Biochemist: A glutamine juts from a short helix of the toxin CcdB, beside a stretch of largely hydrophobic strands. That is the site for this nanobody, with both chains numbered sequentially.

The target is: MARFSLHDLPGGGRVVNLQSDFLDWADTRVVAPLVPVEQGPPPAKHLNPMITLDDGQFVLIVQSMAAVRASALGPAVGDLSDHHDAITRAVDMVFQGF

The starting binder is: EVQLVESGGGLVQPGGSLRLSCAASGFTLSEYVNSWVRQAPGKGLEWIGTIYTKGSVYYNPSLKSLVTISRDNSKNTLYLQMNSLRAEDTATYYCAAHKLLSFPVYDPDAGYWGQGTTVTVSS

The two are predicted to dock like this:
């Protein structure tokens, strides 16, 4: 699976792979939840990118990132690499504050 | 005691319809994100769809035309309506519930699963 791959978890929920392809040998991935915009907390500018998918508008909650086993993600159902700059900025906000 | 209990499975003919129920006890279902999931014999888990706390529903695109998810909060019960059933829809069907930003995949205490109900589509 590639960085910024989108996964519909088998048990429900959507996540985005944040982990660099440099670490593709690892058996874990750092992912963040992608939730419908109306269901999540108010999105903070730059921290919580808005992402439009075929079935609606979602917000990436990067501050809720977690490591999971790669095998638990299942196959990718999409690719968010066109949001590279927005997602990278959001990750920087979590760790750098700017 | 916290429980999710699926019911309504059984034998149905191809082209038929079936409504599954998932009754929750020990917690309020509408405070959780609820999902239907299935597992065909010898296969992995397949996500069917999810209803969120505010009632928005999202489906697996390959199943969207065949299924409808609803929740009756007064009965603390989740439903799966399935139409135009085919042999490949034969599976054990599970309901699951988890908090919005916690997923059972990486926090087993974040959610609940039912025991499953079996649907067999056969002439």
């Amino acid at each position: 699976m590639a960085r910024f791959s989108l996964h519909d978890l088998p048990g429900g929920g959507r996540v985005v792979n944040l982990q660099s392809d440099f670490l593709d040998w690892a058996d874990t991935r750092v992912v963040a939840p992608l939730v419908p915009v109306e269901q999540g907390p108010p999105p903070a500018k730059h921290l919580n990118p808005m992402i439009t998918l075929d079935d609606g508008q979602f917000v990436l909650i990067v501050q809720s990132m977690a490591a999971v086993r790669a095998s638990a993600l299942g196959p990718a159902v999409g690719d968010l690499s066109d949001h590279h700059d927005a997602i990278t900025r959001a990750v920087d906000m979590v760790f750098q504050g700017f | 005691e916290v429980q999710l209990v699926e019911s309504g499975g059984g034998l149905v003919q191809p082209g038929g319809s079936l409504r599954l129920s998932c009754a929750a006890s020990g917690f309020t279902l509408s405070e959780y994100v609820n999902s239907w999931v299935r597992q065909a014999p010898g296969k992995g888990l397949e996500w069917i769809g999810t209803i969120y706390t505010k009632g928005s529903v999202y489906y697996n695109p390959s199943l969207k035309s065949l299924v409808t998810i609803s929740r009756d909060n007064s009965k603390n019960t989740l439903y799966l309506q399935m139409n135009s059933l085919r042999a490949e829809d034969t599976a054990t069907y599970y309901c699951a519930a988890h908090k919005l930003l916690s997923f059972p995949v990486y926090d087993p205490d974040a959610g609940y699963w039912g025991q499953g109900t079996t649907v067999t589509v056969s002439s």

Structural biologist: Every structure and outcome here is computed, with nothing measured at the bench. Each variant builds on the best design so far, the incumbent.

Biochemist: Binder K54, in CDR2, hydrogen-bonds to the target's E38 backbone and lies against Q39. What does K54->Y do?

Structural biologist: It is predicted to weaken binding greatly, leaving no reliable pose. A rigid ring probably cannot replace lysine's flexible reach to that backbone.

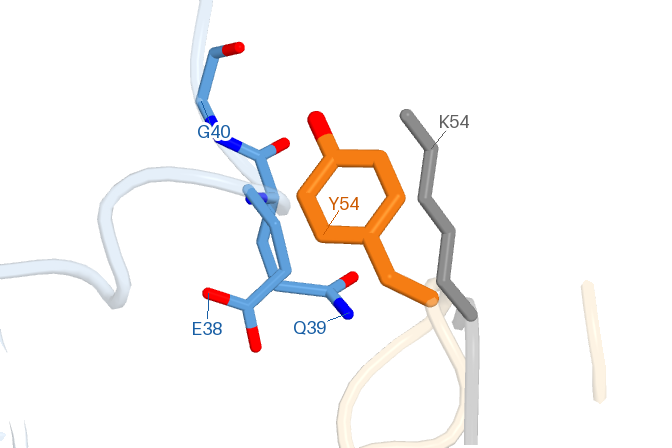
K54->Y overlaid on the earlier pose near target E38, Q39 and G40, with the old side chain gray, the new orange and the target blue. Only one of the repeated predictions is pictured each time, with dashes for its possible hydrogen bonds; the description keeps to bonds found in a majority of the models.

Biochemist: How about V57->I, S102->G, F103->G and Y106->S together? In CDR3, F103 touches target L9, G13, V15 and P33, and Y106 meets target A66 and V68. The others lack steady contacts.

Structural biologist: This variant is predicted to bind worse, and its placement is uncertain. Losing both rings plausibly strips away hydrophobic contact, though no single mutation can be blamed.

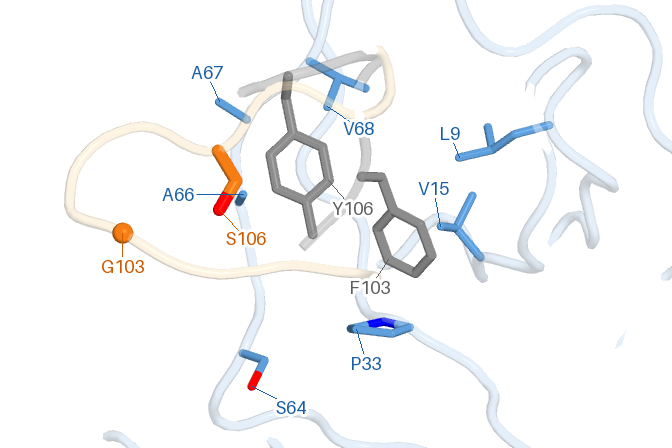
F103->G and Y106->S overlaid on the earlier pose near target V15, P33, A66 and V68.

Biochemist: CDR3's H98 rests on target G12. What about H98->E?

Structural biologist: Predicted binding is much weaker, with no convincing arrangement. A glycine-rich turn may offer little to compensate for burying a negative charge.

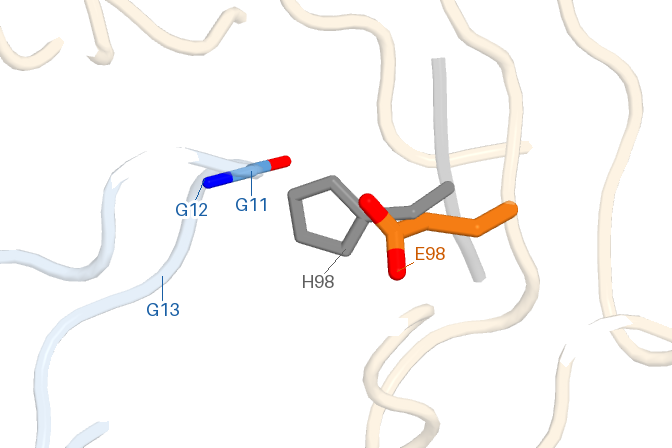
H98->E beside target G11, G12 and G13.

Biochemist: And F103->I alone, replacing the ring against target L9, G13, V15 and P33?

Structural biologist: That is predicted to strengthen binding, giving a new incumbent. Isoleucine keeps target V15 and P33 and reaches V31, M65 and A66, while binder Y106 loses its contacts. A compact, branched side chain seems to fit these strands better.

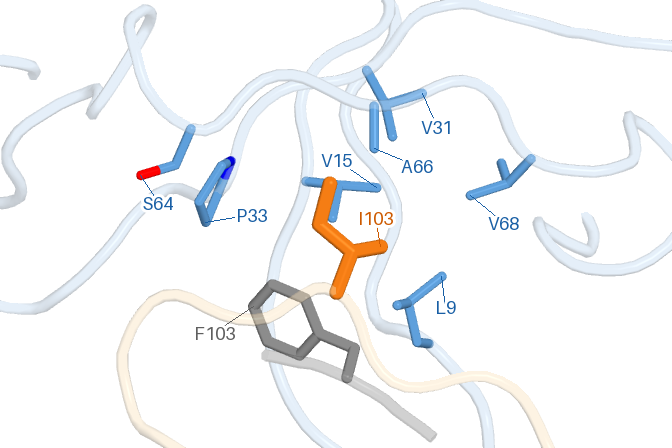
F103->I among target V15, V31, P33 and A66.

Biochemist: Binder Y106 now has no steady partner. What happens with Y106->A?

Structural biologist: The variant is predicted to bind better and is carried forward. Alanine only grazes target A66, A67 and V68, but binder V105 settles onto target V68 and A72. Removing bulk may let the loop sit closer.

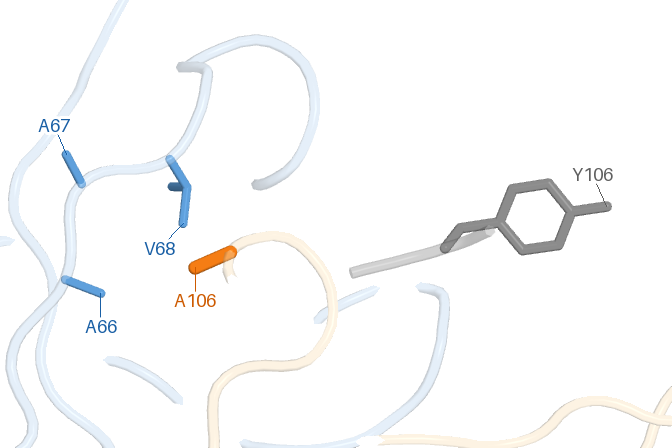
Y106->A near target A66, A67 and V68, with the old binder overlaid on the new pose.

Biochemist: In CDR2, S56 hydrogen-bonds to target E38. How does S56->H fare?

Structural biologist: It is predicted to weaken binding. Histidine leans on target E38 and hydrogen-bonds to Q39 instead, but the ring may be too large to sit comfortably by this helix.

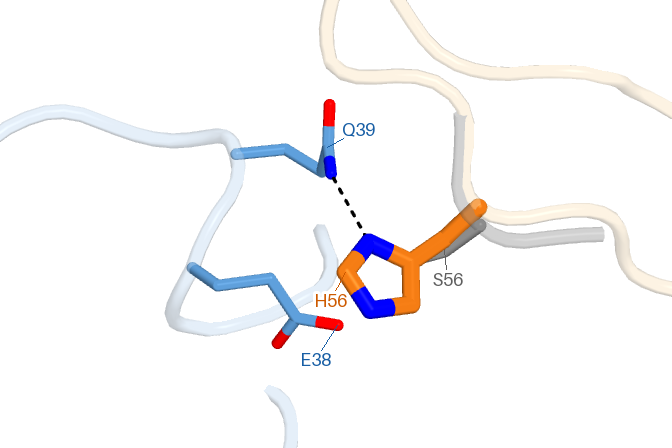
S56->H beside target E38 and Q39.

Biochemist: Binder Y52 lies against target P36 and Q39. What follows from Y52->I?

Structural biologist: Far worse predicted binding, without a dependable pose. Tyrosine's flat face probably covers the proline and glutamine in a way the shorter isoleucine cannot.

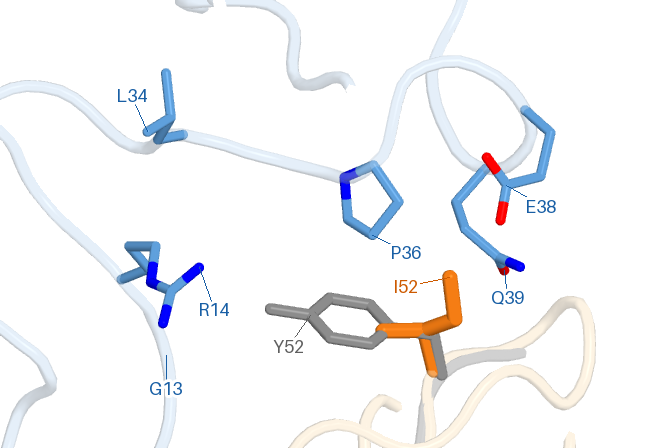
Y52->I overlaid on the earlier pose near target L34, P36 and Q39.

Biochemist: Y58, also in CDR2, contacts target P36, D55 and F58. What about Y58->N?

Structural biologist: That variant is predicted to bind worse. Asparagine hydrogen-bonds to target D55, which apparently does not repay the lost packing against P36 and F58.

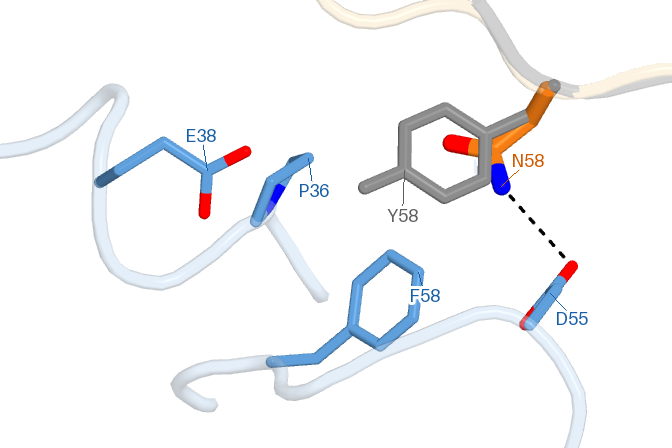
Y58->N near target P36, D55 and F58.

Biochemist: And Y58->F, facing those same residues?

Structural biologist: Predicted binding is essentially unchanged, so tyrosine stays. Phenylalanine keeps the same contacts, suggesting that the hydroxyl adds little.

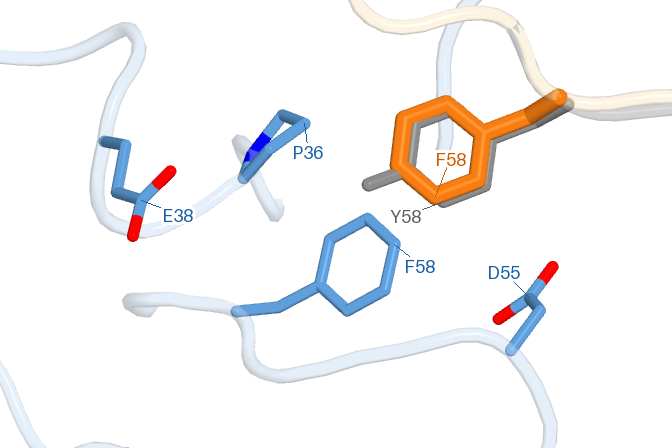
Y58->F near target P36, D55 and F58.

Biochemist: CDR3's A110 has no lasting contact with the target. Does A110->G matter?

Structural biologist: It is predicted to bind about equally well, and the incumbent stands. Glycine makes no steady contact either, which probably explains the indifference.

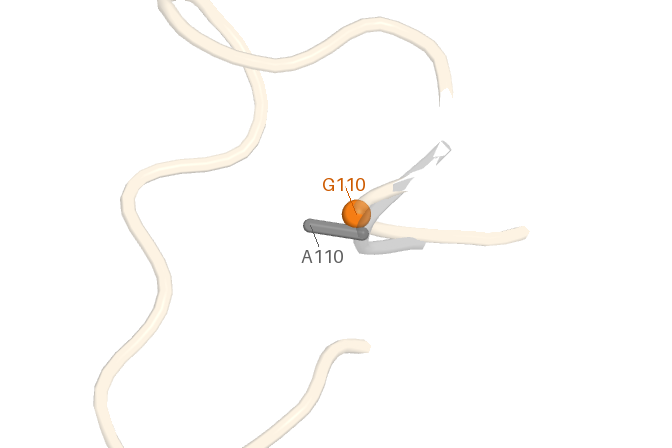
A110->G, with no target residue close enough to draw.

Biochemist: Consider H98->N, I103->H, V105->L and P108->G together. Binder H98 skims target G12 and G13, I103 sits on target V15, V31, A32 and P33, V105 meets target V68 and A72, and P108 has no steady partner.

Structural biologist: The combination is predicted to weaken binding sharply, and no clear pose emerges. Polar histidine in the hydrophobic patch is a plausible culprit, but the effects cannot be separated.

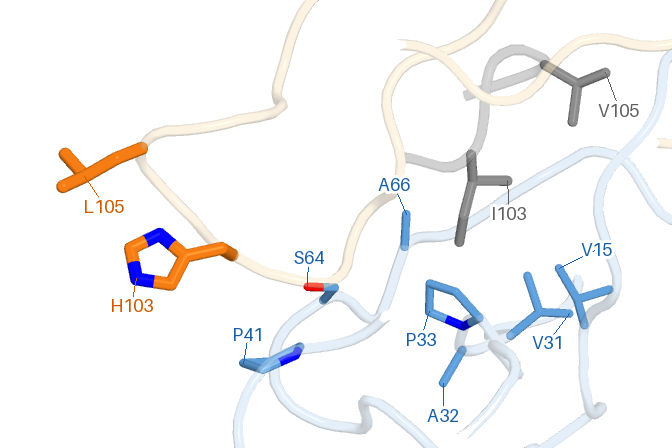
I103->H and V105->L overlaid on the earlier pose near target V15, V31, A32 and P33.

Biochemist: Back at the binder tyrosine over target P36, D55 and F58, what does Y58->D do?

Structural biologist: The variant is predicted to bind far worse and cannot be placed reliably. Aspartate removes the hydrophobic surface and probably repels target D55 as well.

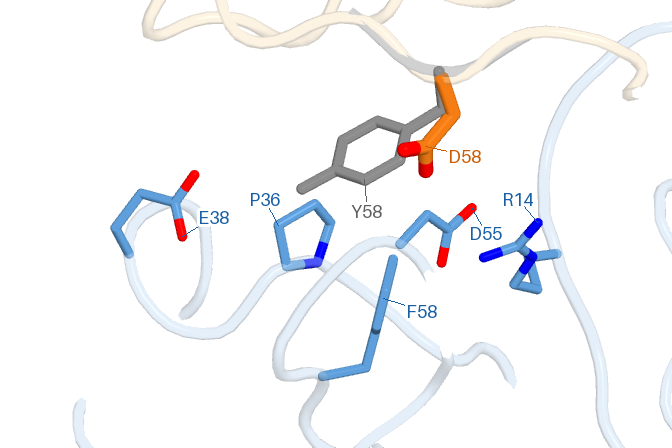
Y58->D overlaid on the earlier pose near target P36, E38, D55 and F58.

Biochemist: What about S35->M, S56->A, Y58->V and V105->A? CDR1's S35 brushes target G11, G12 and G13, and binder S56 hydrogen-bonds to target E38. Y58 covers target P36, D55 and F58, while V105 touches target V68 and A72.

Structural biologist: Together they are predicted to strengthen binding, and all four enter the incumbent. M35 rests on target G12, A56 on target Q39, V58 on target F58 and A105 on target V68. Framework W47 gains contact with target G12 and a backbone hydrogen bond to P10, while binder V37 loses its contacts and T53 its backbone bond to target Q39. The binder seems to reseat itself, though this variant alone credits no single mutation.

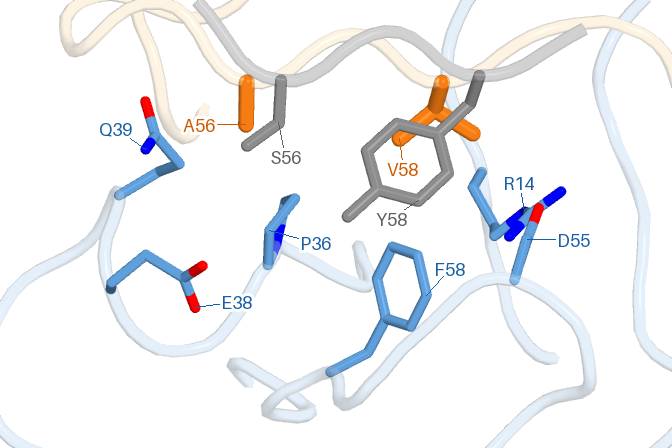
Y58->V and S56->A near target P36, E38, Q39 and F58.

Biochemist: CDR3's P104 lightly brushes target G11 and G12. How does P104->K compare?

Structural biologist: Binding is predicted to weaken markedly. Lysine merely grazes target G11, so the contacts explain little. Proline may be holding the loop in shape.

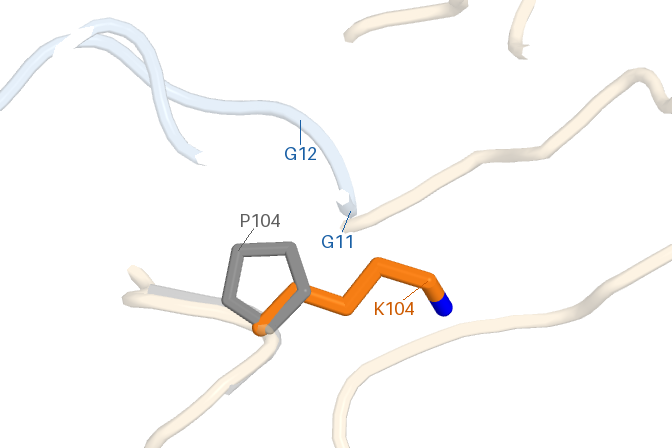
P104->K beside target G11 and G12.

Biochemist: Binder G55 hydrogen-bonds through its backbone to target Q39. And G55->H?

Structural biologist: It is predicted to bind worse. That bond disappears and histidine scarcely reaches Q39, although binder A56 picks up target P36. The turn probably relies on a backbone shape that glycine adopts easily.

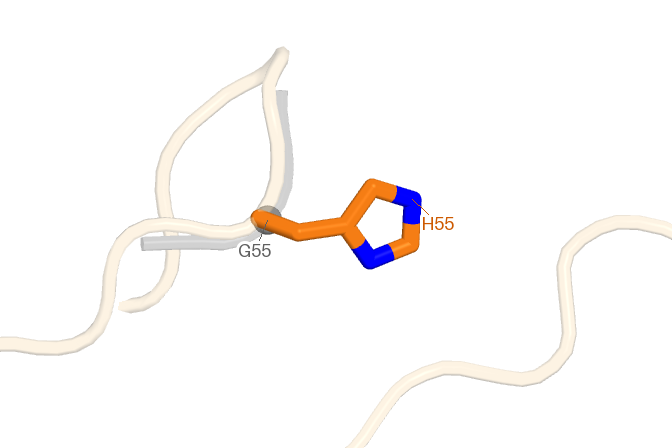
G55->H, with no target residue near enough to show.

Biochemist: Binder A106 just skims target A66, A67 and V68. What comes of A106->L?

Structural biologist: Much weaker predicted binding. Leucine presses against those residues, but binder I103 loses target V31 and A32, and A105 loses target V68. The added bulk seems to pry its neighbors away.

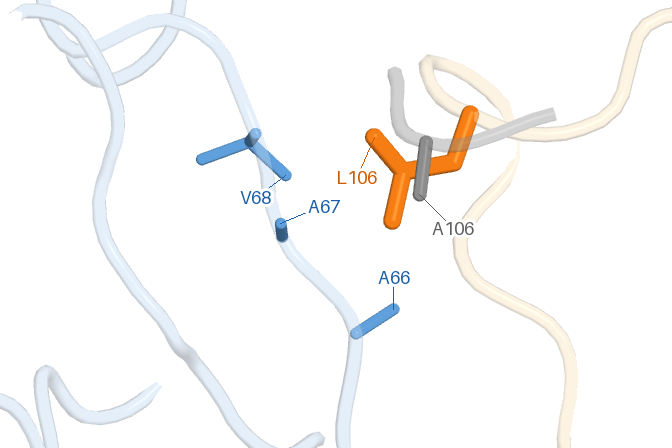
A106->L against target A66, A67 and V68.

Biochemist: Binder A56 rests on target Q39. What if A56->S restores the serine?

Structural biologist: That is predicted to weaken binding greatly. Serine hydrogen-bonds to target E38 and Q39, and binder T53 bonds to Q39 too, yet framework W47 loses its backbone bond to target P10 and its contact with G12. The polar contacts may draw the binder into a poorer position, so alanine appears to matter in this background.

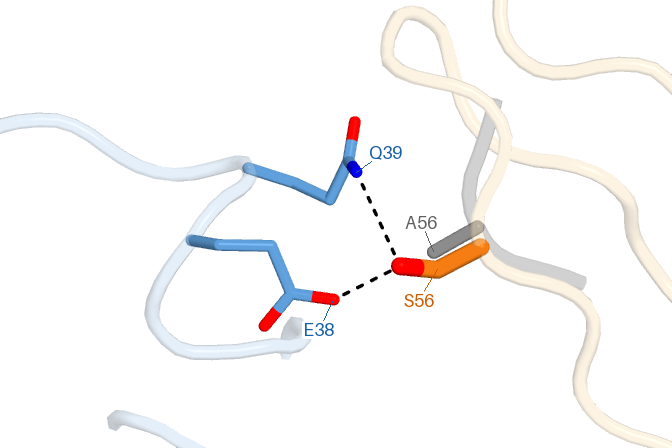
A56->S beside target E38 and Q39.

Biochemist: And A56->S, V58->Y, I103->L and A106->I together? The current residues respectively touch target Q39, target F58, the patch of V15, V31, A32 and P33, and, faintly, target A66 through V68.

Structural biologist: This variant is predicted to bind far worse, with no trustworthy pose. Serine at 56 and bulk at 106 echo earlier losses, but their shares here are unknown.

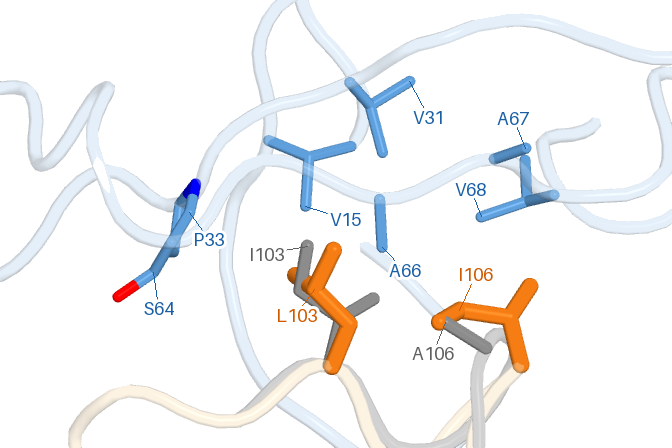
I103->L and A106->I near target V15, V31, P33, A66 and V68.

Biochemist: Which design comes out best?

Structural biologist: The incumbent carrying S35->M, S56->A, Y58->V, F103->I, V105->A and Y106->A. It is predicted to bind far better than the start, with a confidently modelled interface.

Its sequence is: EVQLVESGGGLVQPGGSLRLSCAASGFTLSEYVNMWVRQAPGKGLEWIGTIYTKGAVVYNPSLKSLVTISRDNSKNTLYLQMNSLRAEDTATYYCAAHKLLSIPAADPDAGYWGQGTTVTVSS

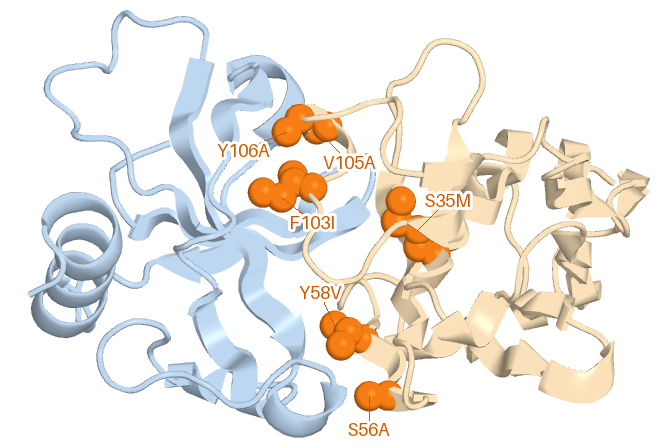
The whole final complex, with the target pale blue, the binder pale orange and side chains that differ from the start as orange spheres.

Biochemist: So what does this target want from a binder?

Structural biologist: The predictions favor isoleucine at binder position 103, against target V15, V31, A32 and P33, supported by proline at 104 and a small residue at 106. Around target Q39, they favor the binder's aromatic Y52, long, flexible K54, glycine at 55 and alanine at 56. Binder position 58 suits a hydrophobic side chain facing target F58, while binder M35 and W47 meet the target's turn from P10 to G12.

They disfavor acids at binder positions 58 and 98, and bulk at 55, 56 and 106. An added hydrogen bond or closer packing at one position can accompany weaker predicted binding when contacts elsewhere are lost.